Client: The target is the Stage 0 sporulation protein A homolog from Eubacteriales.

Target sequence: MKIFICEDNEGQRFNLEQVIVSVLEKEDIKGNIELSSDSSKPIIDYISNNRCKGVYFLDIHIGEDMNGIELAEQINQIDKDAIIIMITSNKDMSHLVFKYHIGAIDYIVKENFEEVKKRVKECIICANNKLKDKSKDEYFFIERLDSVDKIKYEDILYFETCKKRFIGLNTVDSYIEFNGTLKDLEKKLDDRFIRCHKSYIVNKNKISNIDKKQRIITMEGGSKCYVSLLLLKKTVESILS

Starting minibinder: SPRTEEEDRLALRLFRELAEIMREQGFEVEVPEEPGDDDEVVRILMNFVWYLEDPEVTREFVRLFRRVLRIM

The predicted pose of the binder on its target:
């Protein structure tokens, strides 16, 4: 669990740091405070350069403005799995979290330290459980009559047609065949994958190069997949998004 | 690992300095005459730092508090 704090009050920021460390230790939760900042920019810079599934404790007011709402919106655009906890000195600000659709798991009023401490503990436990449940987004399953294969999406390079109603799955170190069609598979896969040809579905995160003129994608490890003329524009746009 | 006698004296002195800051900010605080349970000292200091508003006072309080934590 990677935890981020944005709070401009040094005493409250320090206090939150100690509370969070204590909760992680007492609850035996693996995690750390990755960054604790008095401003938004260091956090945005960090997550823009480092892929993570962060847990964010944000004050609505950073300085004199409501910069915490803007920060939460920016975090959600960069870290799609972000778990956001809003903290504020003002009860009247709760409707802004709903208005801007931040999707925070809690809204903590700073009025009473004992209540803040209790709610921070509950949020860390909740966040830990949510992060465990996301394991289904990390694995592709192949179910057969007498076996189930569990493959990390991170290891998948591409899927190809190989035999009538068979799919070949190419990973970083293996090749696996199973029953299916790319048409049906495309419906089950998320936006990490793109159908670039009638014979190929590629992992966008594993592309080394696309040659637009030859219509060839080179995957990590040197494997090549064709791109159909009809899908070229969409494929290039999807890679660049 | 157990603290030395010198570390205990430093911790008590730092706690007294922190308590003086608390009193100067208008808090009524009972200062132990001897080092107590480390957890109780931390609870008192944590509760107080949460409510500090003056940035200069807060900065000095946090500096001293970190020194206490390093001893403990």
């Amino acid at each position: 669990m990677k935890i981020f704090i944005c709070e401009d009050n040094e005493g409250q920021r320090f206090n939150l740091e100690q509370v969070i460390v204590s909760v992680l230790e007492k609850e035996d939760i693996k995690g750390n405070i990755e960054l604790s900042s008095d401003s938004s920019k260091p956090i945005i810079d960090y997550i823009s350069n480092n892929r993570c599934k962060g847990v964010y404790f944000l004050d609505i007011h950073i300085g004199e403005d409501m910069n915490g709402i803007e920060l939460a919106e920016q975090i959600n655009q960069i870290d799609k799995d972000a778990i956001i906890i809003m903290i504020t000195s003002n009860k009247d600000m709760s409707h802004l979290v709903f208005k801007y659709h931040i999707g925070a798991i809690d809204y903590i009023v700073k009025e009473n330290f004992e209540e803040v401490k209790k709610r921070v503990k509950e949020c860390i436990i909740c966040a830990n459980n949510k992060l465990k449940d996301k394991s289904k987004d990390e694995y592709f399953f192949i179910e057969r009559l007498d076996s189930v294969d569990k493959i990390k999406y991170e290891d998948i390079l591409y899927f190809e047609t190989c035999k009538k109603r068979f799919i070949g799955l190419n990973t970083v170190d293996s090749y696996i065949e199973f029953n299916g069609t790319l048409k049906d598979l495309e419906k089950k896969l998320d936006d990490r994958f793109i159908r670039c040809h009638k014979s190929y579905i590629v992992n966008k995160n594993k592309i080394s190069n696309i040659d637009k003129k030859q219509r060839i994608i080179t995957m990590e490890g040197g494997s090549k997949c064709y791109v159909s003329l009809l899908l070229l524009k969409k494929t290039v746009e999807s890679i660049l998004s | 690992s157990p603290r030395t006698e010198e570390e205990d004296r430093l911790a008590l002195r730092l706690f007294r300095e922190l308590a003086e800051i608390m009193r100067e900010q208008g808090f009524e605080v009972e200062v132990p005459e001897e080092p107590g349970d480390d957890d109780e000292v931390v609870r008192i200091l944590m509760n107080f730092v949460w409510y500090l508003e003056d940035p200069e006072v807060t900065r000095e309080f946090v500096r001293l508090f970190r020194r206490v934590l390093r001893i403990m």

Consultant: Every structure and every effect on binding here comes from a computer prediction, and none is measured.

Client: The first round is F27V, at a binder loop residue with no lasting contact to the target. How does it fare?

Consultant: It ranks higher and becomes the current lead. Valine doesn't engage the target either, so the contacts don't explain the gain.

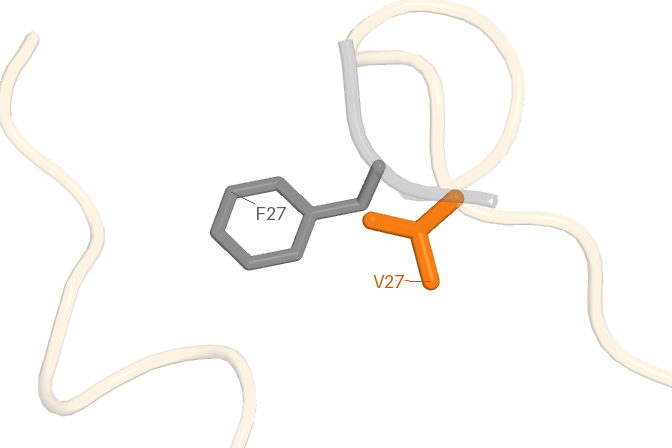
F27V, with the old side chain gray and the new one orange; target residues, blue in close-ups, are too distant to appear. Only one of the repeated predictions is pictured each time, with dashes for its possible hydrogen bonds; only those that persist from model to model count as bonds in the text.

Client: What about L69Y in helix 3, where leucine rests against the target's F14 and Q18?

Consultant: Predicted binding is about the same, so L69 stays. Tyrosine meets the same two residues, while the binder's M46 loses touch with Q18. The position seems to have room for a ring.

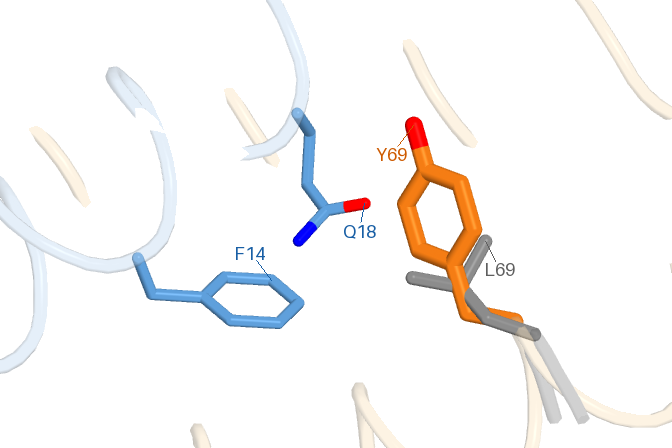
L69Y beside target residues F14 and Q18.

Client: And F65P? That phenylalanine, also in helix 3, lies against the target's F14.

Consultant: It brings a large predicted loss, and the binder has no reliable placement on the target. Proline cannot donate a backbone hydrogen bond, so it probably distorts the helix as well as removing the ring contact.

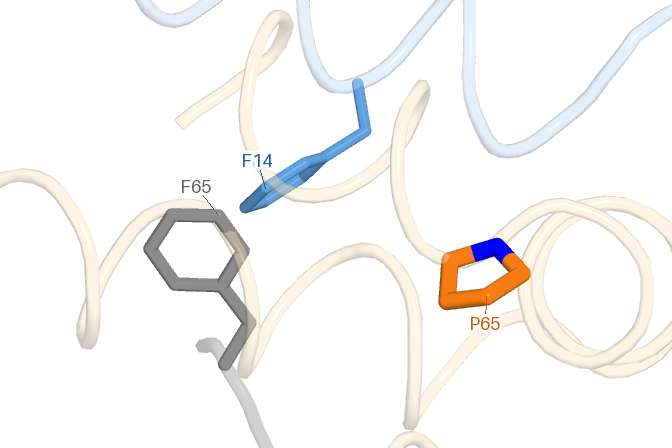
F65P, laid onto the current lead's pose, with target residue F14.

Client: N47I changes a helix 2 asparagine that only grazes the target's F113. What happens?

Consultant: The design ranks far lower, with no trustworthy binding mode. So faint a contact doesn't explain that, though isoleucine, which branches next to the backbone, may fit badly here.

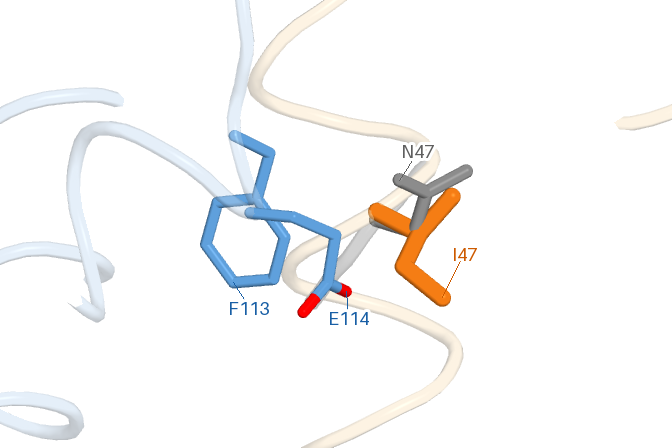
N47I near target residues F113 and E114.

Client: Next door is M46T. Methionine nestles against the target's N15, Q18 and F113, with a backbone hydrogen bond to N15.

Consultant: Predicted binding is much weaker, and the arrangement of the complex becomes uncertain. Threonine is probably too short to span those three residues.

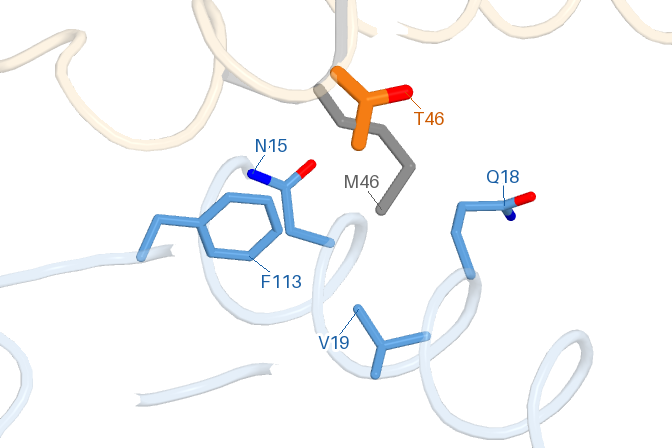
M46T with target residues N15, Q18, V19 and F113.

Client: How about V49S/W50V in helix 2? V49 brushes the target's G11 and N15. W50 sits among the target's Q12, N15, L16, K110, F113 and V116, with a backbone hydrogen bond to Q12 and another bond to the backbone of K110.

Consultant: The pair ranks far lower and yields no dependable pose. Losing the large tryptophan ring is the likelier cause, but this round cannot separate the two mutations.

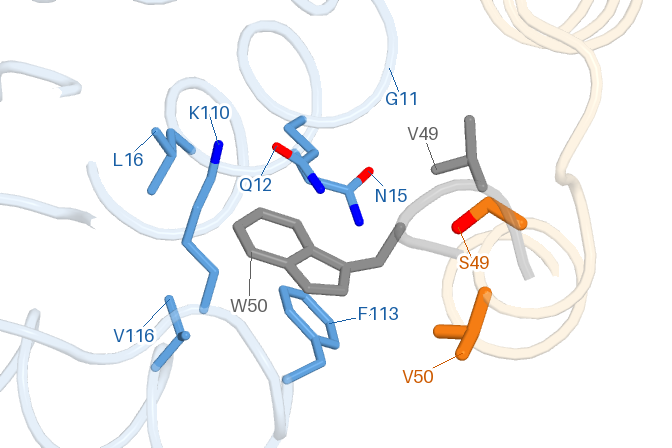
V49S/W50V, laid onto the current lead's pose, with target residues G11, Q12, N15, L16, K110, F113 and V116.

Client: L69P replaces the leucine that contacts the target's F14 and Q18. What is the result?

Consultant: A heavy predicted loss, with no clear docking position. Since tyrosine is tolerated here, the trouble is probably proline's effect on the helix.

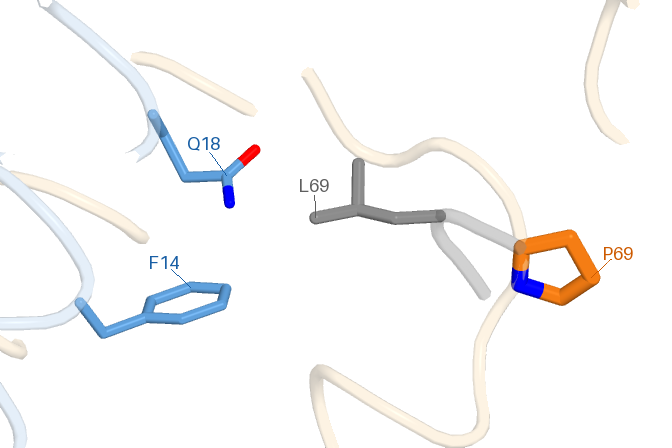
L69P with target residues F14 and Q18.

Client: What does W50H do, where tryptophan fills the site lined by the target's L16, F113 and V116?

Consultant: It ranks far lower, and the binder's position is left in doubt. Histidine is aromatic and can donate a hydrogen bond, but it is likely too small to fill the site while reaching the target's K110 backbone.

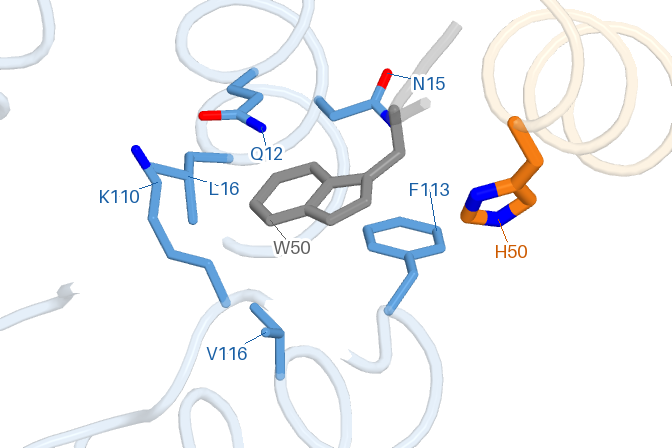
W50H, laid onto the current lead's pose, among target residues Q12, N15, L16, K110, F113 and V116.

Client: And V62R, at a helix 3 valine that leans on the target's F14?

Consultant: Predicted binding is far weaker, without a credible complex. A long, charged side chain probably fits poorly where a compact, nonpolar one meets that ring.

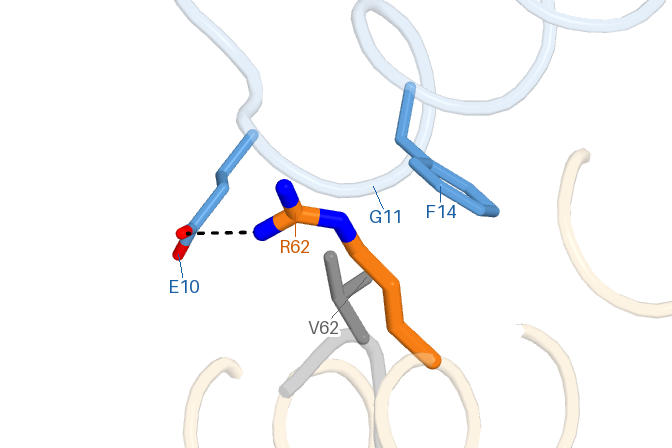
V62R near target residues E10, G11 and F14.

Client: V49L changes the valine that just reaches the target's G11 and N15. How does that go?

Consultant: It is a predicted gain, and L49 joins V27 in the current lead. Leucine makes fuller contact with both residues, although the binder's R66 loses its salt bridge to the target's E17. Glycine has no side chain, so the longer leucine plausibly fills space above G11.

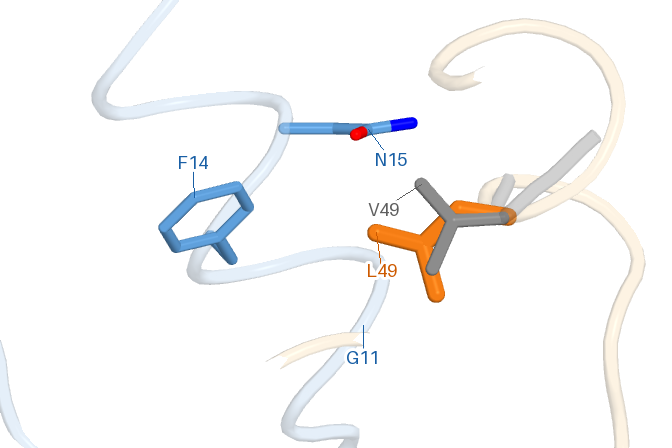
V49L with target residues G11, F14 and N15.

Client: What about R43L? This helix 2 arginine only skims the target's K117.

Consultant: That ranks lower. Leucine's contact with K117 is just as marginal, so the interface offers no clear reason.

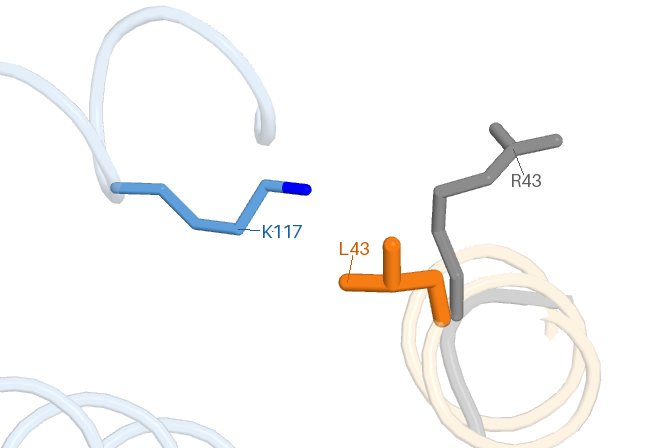
R43L beside target residue K117.

Client: W50I swaps the tryptophan that touches six target residues and bonds to the K110 backbone. What follows?

Consultant: A large predicted loss, with no reliable pose. Hydrophobicity alone appears insufficient, as isoleucine has neither the broad, flat ring nor its hydrogen bond donor.

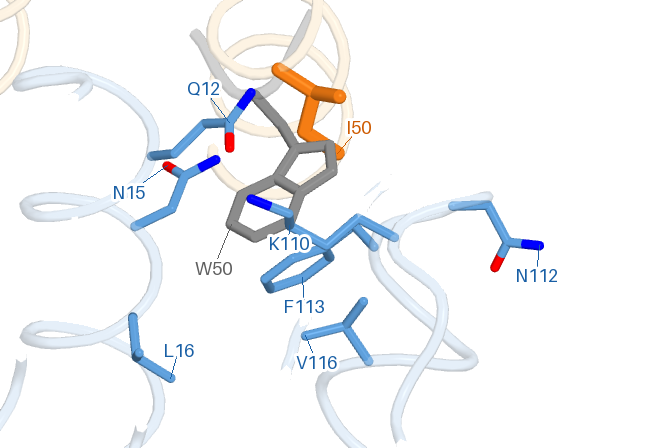
W50I among target residues Q12, N15, L16, K110, N112, F113 and V116.

Client: And M46I/Y51R? M46 lies against the target's N15, Q18 and F113. Y51 rests on F113 and hydrogen bonds to the target's backbone at E111 and F113.

Consultant: Together they rank far lower, leaving no convincing placement. Isoleucine may lack methionine's reach, and arginine may not reproduce tyrosine's fit. Either or both could be responsible.

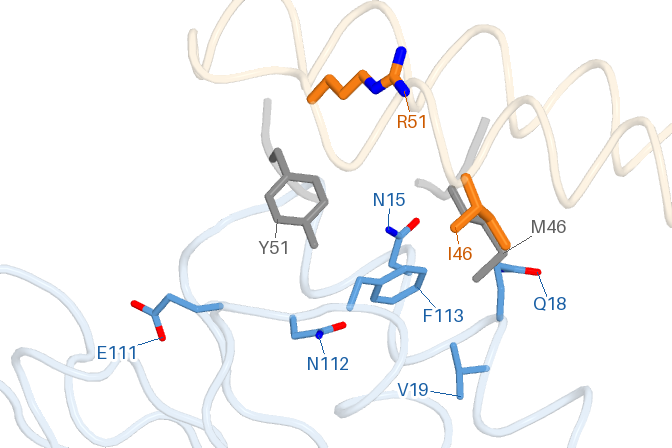
M46I/Y51R, laid onto the current lead's pose, with target residues N15, Q18, V19, E111, N112 and F113.

Client: M46W alters that same methionine, between the target's N15, Q18 and F113. How does it compare?

Consultant: Predicted binding is much weaker. Tryptophan keeps the backbone bond to N15 and touches the target's Q18, F113 and now K117, but no longer packs against N15. The rigid ring probably cannot settle where a slender chain does.

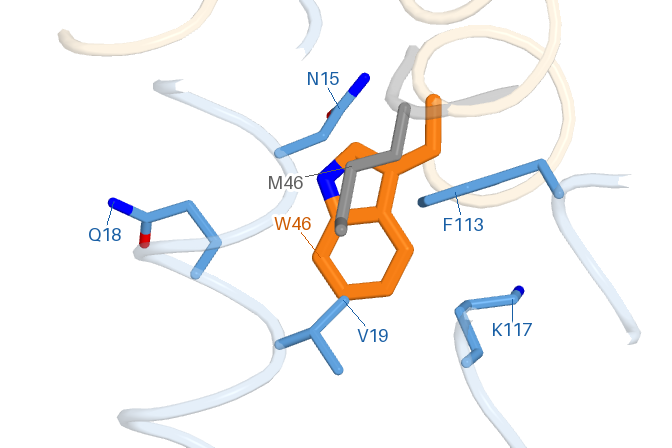
M46W with target residues N15, Q18, V19, F113 and K117.

Client: How about F65W, at the phenylalanine facing the target's F14?

Consultant: It ranks lower. Tryptophan still meets F14, but the binder's L49 loses contact with the target's N15. The extra bulk may disturb the fit around F14.

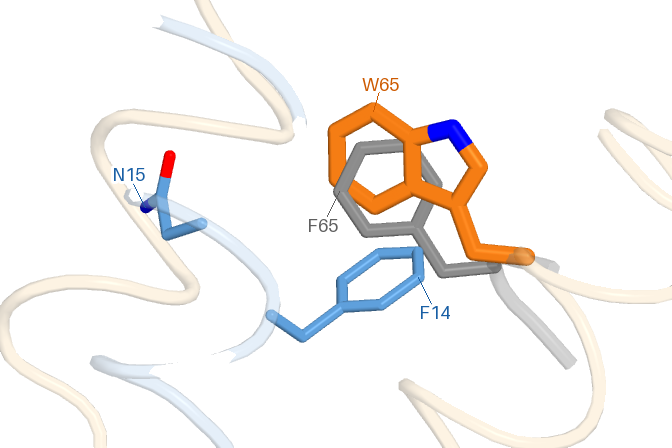
F65W near target residues F14 and N15.

Client: What about F65M/L69Y? Both old residues touch the target's F14, and L69 also touches its Q18.

Consultant: Predicted binding is stronger, and both mutations enter the current lead. The new side chains keep those partners. The binder's M46 gains the target's F14 but loses F113, V62 gains the target's E10, and R66 recovers its salt bridge to E17, while L49 loses the target's N15. Flexible methionine may let the helices settle better around F14. L69Y alone makes little difference in an earlier design, but F65M never appears alone, so the gain may need both.

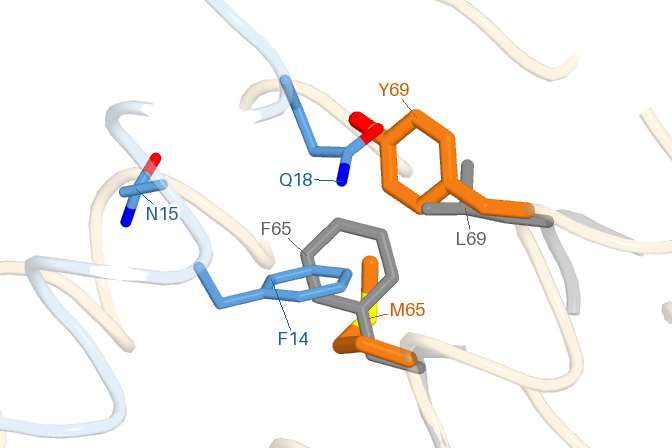
F65M/L69Y with target residues F14, N15 and Q18.

Client: And M46E? Methionine now contacts the target's F14, N15 and Q18, keeping its backbone bond to N15.

Consultant: That is a predicted loss, so M46 stays. Glutamate keeps the backbone bond, touches the target's F113 and forms a salt bridge with its K117, while the binder's R43 and N47 pick up the target's E114. However, methionine's packing is gone, the binder's Y51 loses its hold on F113, and the R66 salt bridge breaks. The new polar contacts apparently don't repay those losses.

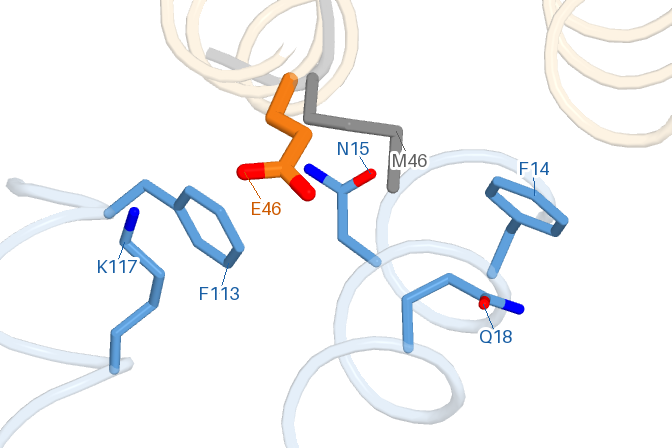
M46E with target residues F14, N15, Q18, F113 and K117.

Client: Which design is best overall?

Consultant: The one carrying F27V/V49L/F65M/L69Y. It ranks far higher than the start, and its interface is predicted with confidence.

Final sequence: SPRTEEEDRLALRLFRELAEIMREQGVEVEVPEEPGDDDEVVRILMNFLWYLEDPEVTREFVRLMRRVYRIM

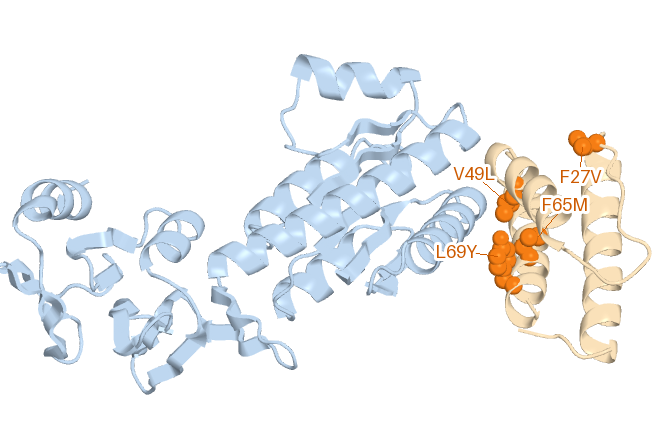
The final complex, with the target pale blue, the binder pale orange and the side chains that differ from the start as orange spheres.

Client: So what does this target want from a binder?

Consultant: The predictions favor two helices presenting largely nonpolar side chains. On helix 2, W50 is central, filling the site around the target's L16, F113 and V116 and bonding to its K110 backbone. Beside it, they favor slender methionine at 46 and leucine at 49, over the target's G11. N47 and Y51 are retained against the target's F113, though Y51 is never changed alone.

On helix 3, the binder surrounds the target's F14 with compact V62, the M65 and Y69 pair, and R66, which also pairs with the target's E17. Away from the interface, valine is favored at binder position 27 for unclear reasons.

In the binder, the predictions argue against proline in helix 3, smaller residues at 50, short, bulky or acidic ones at 46, arginine at 62 and tryptophan at 65. Even lightly contacting positions deserve care, since hydrophobic replacements at 43 and 47 both weaken predicted binding.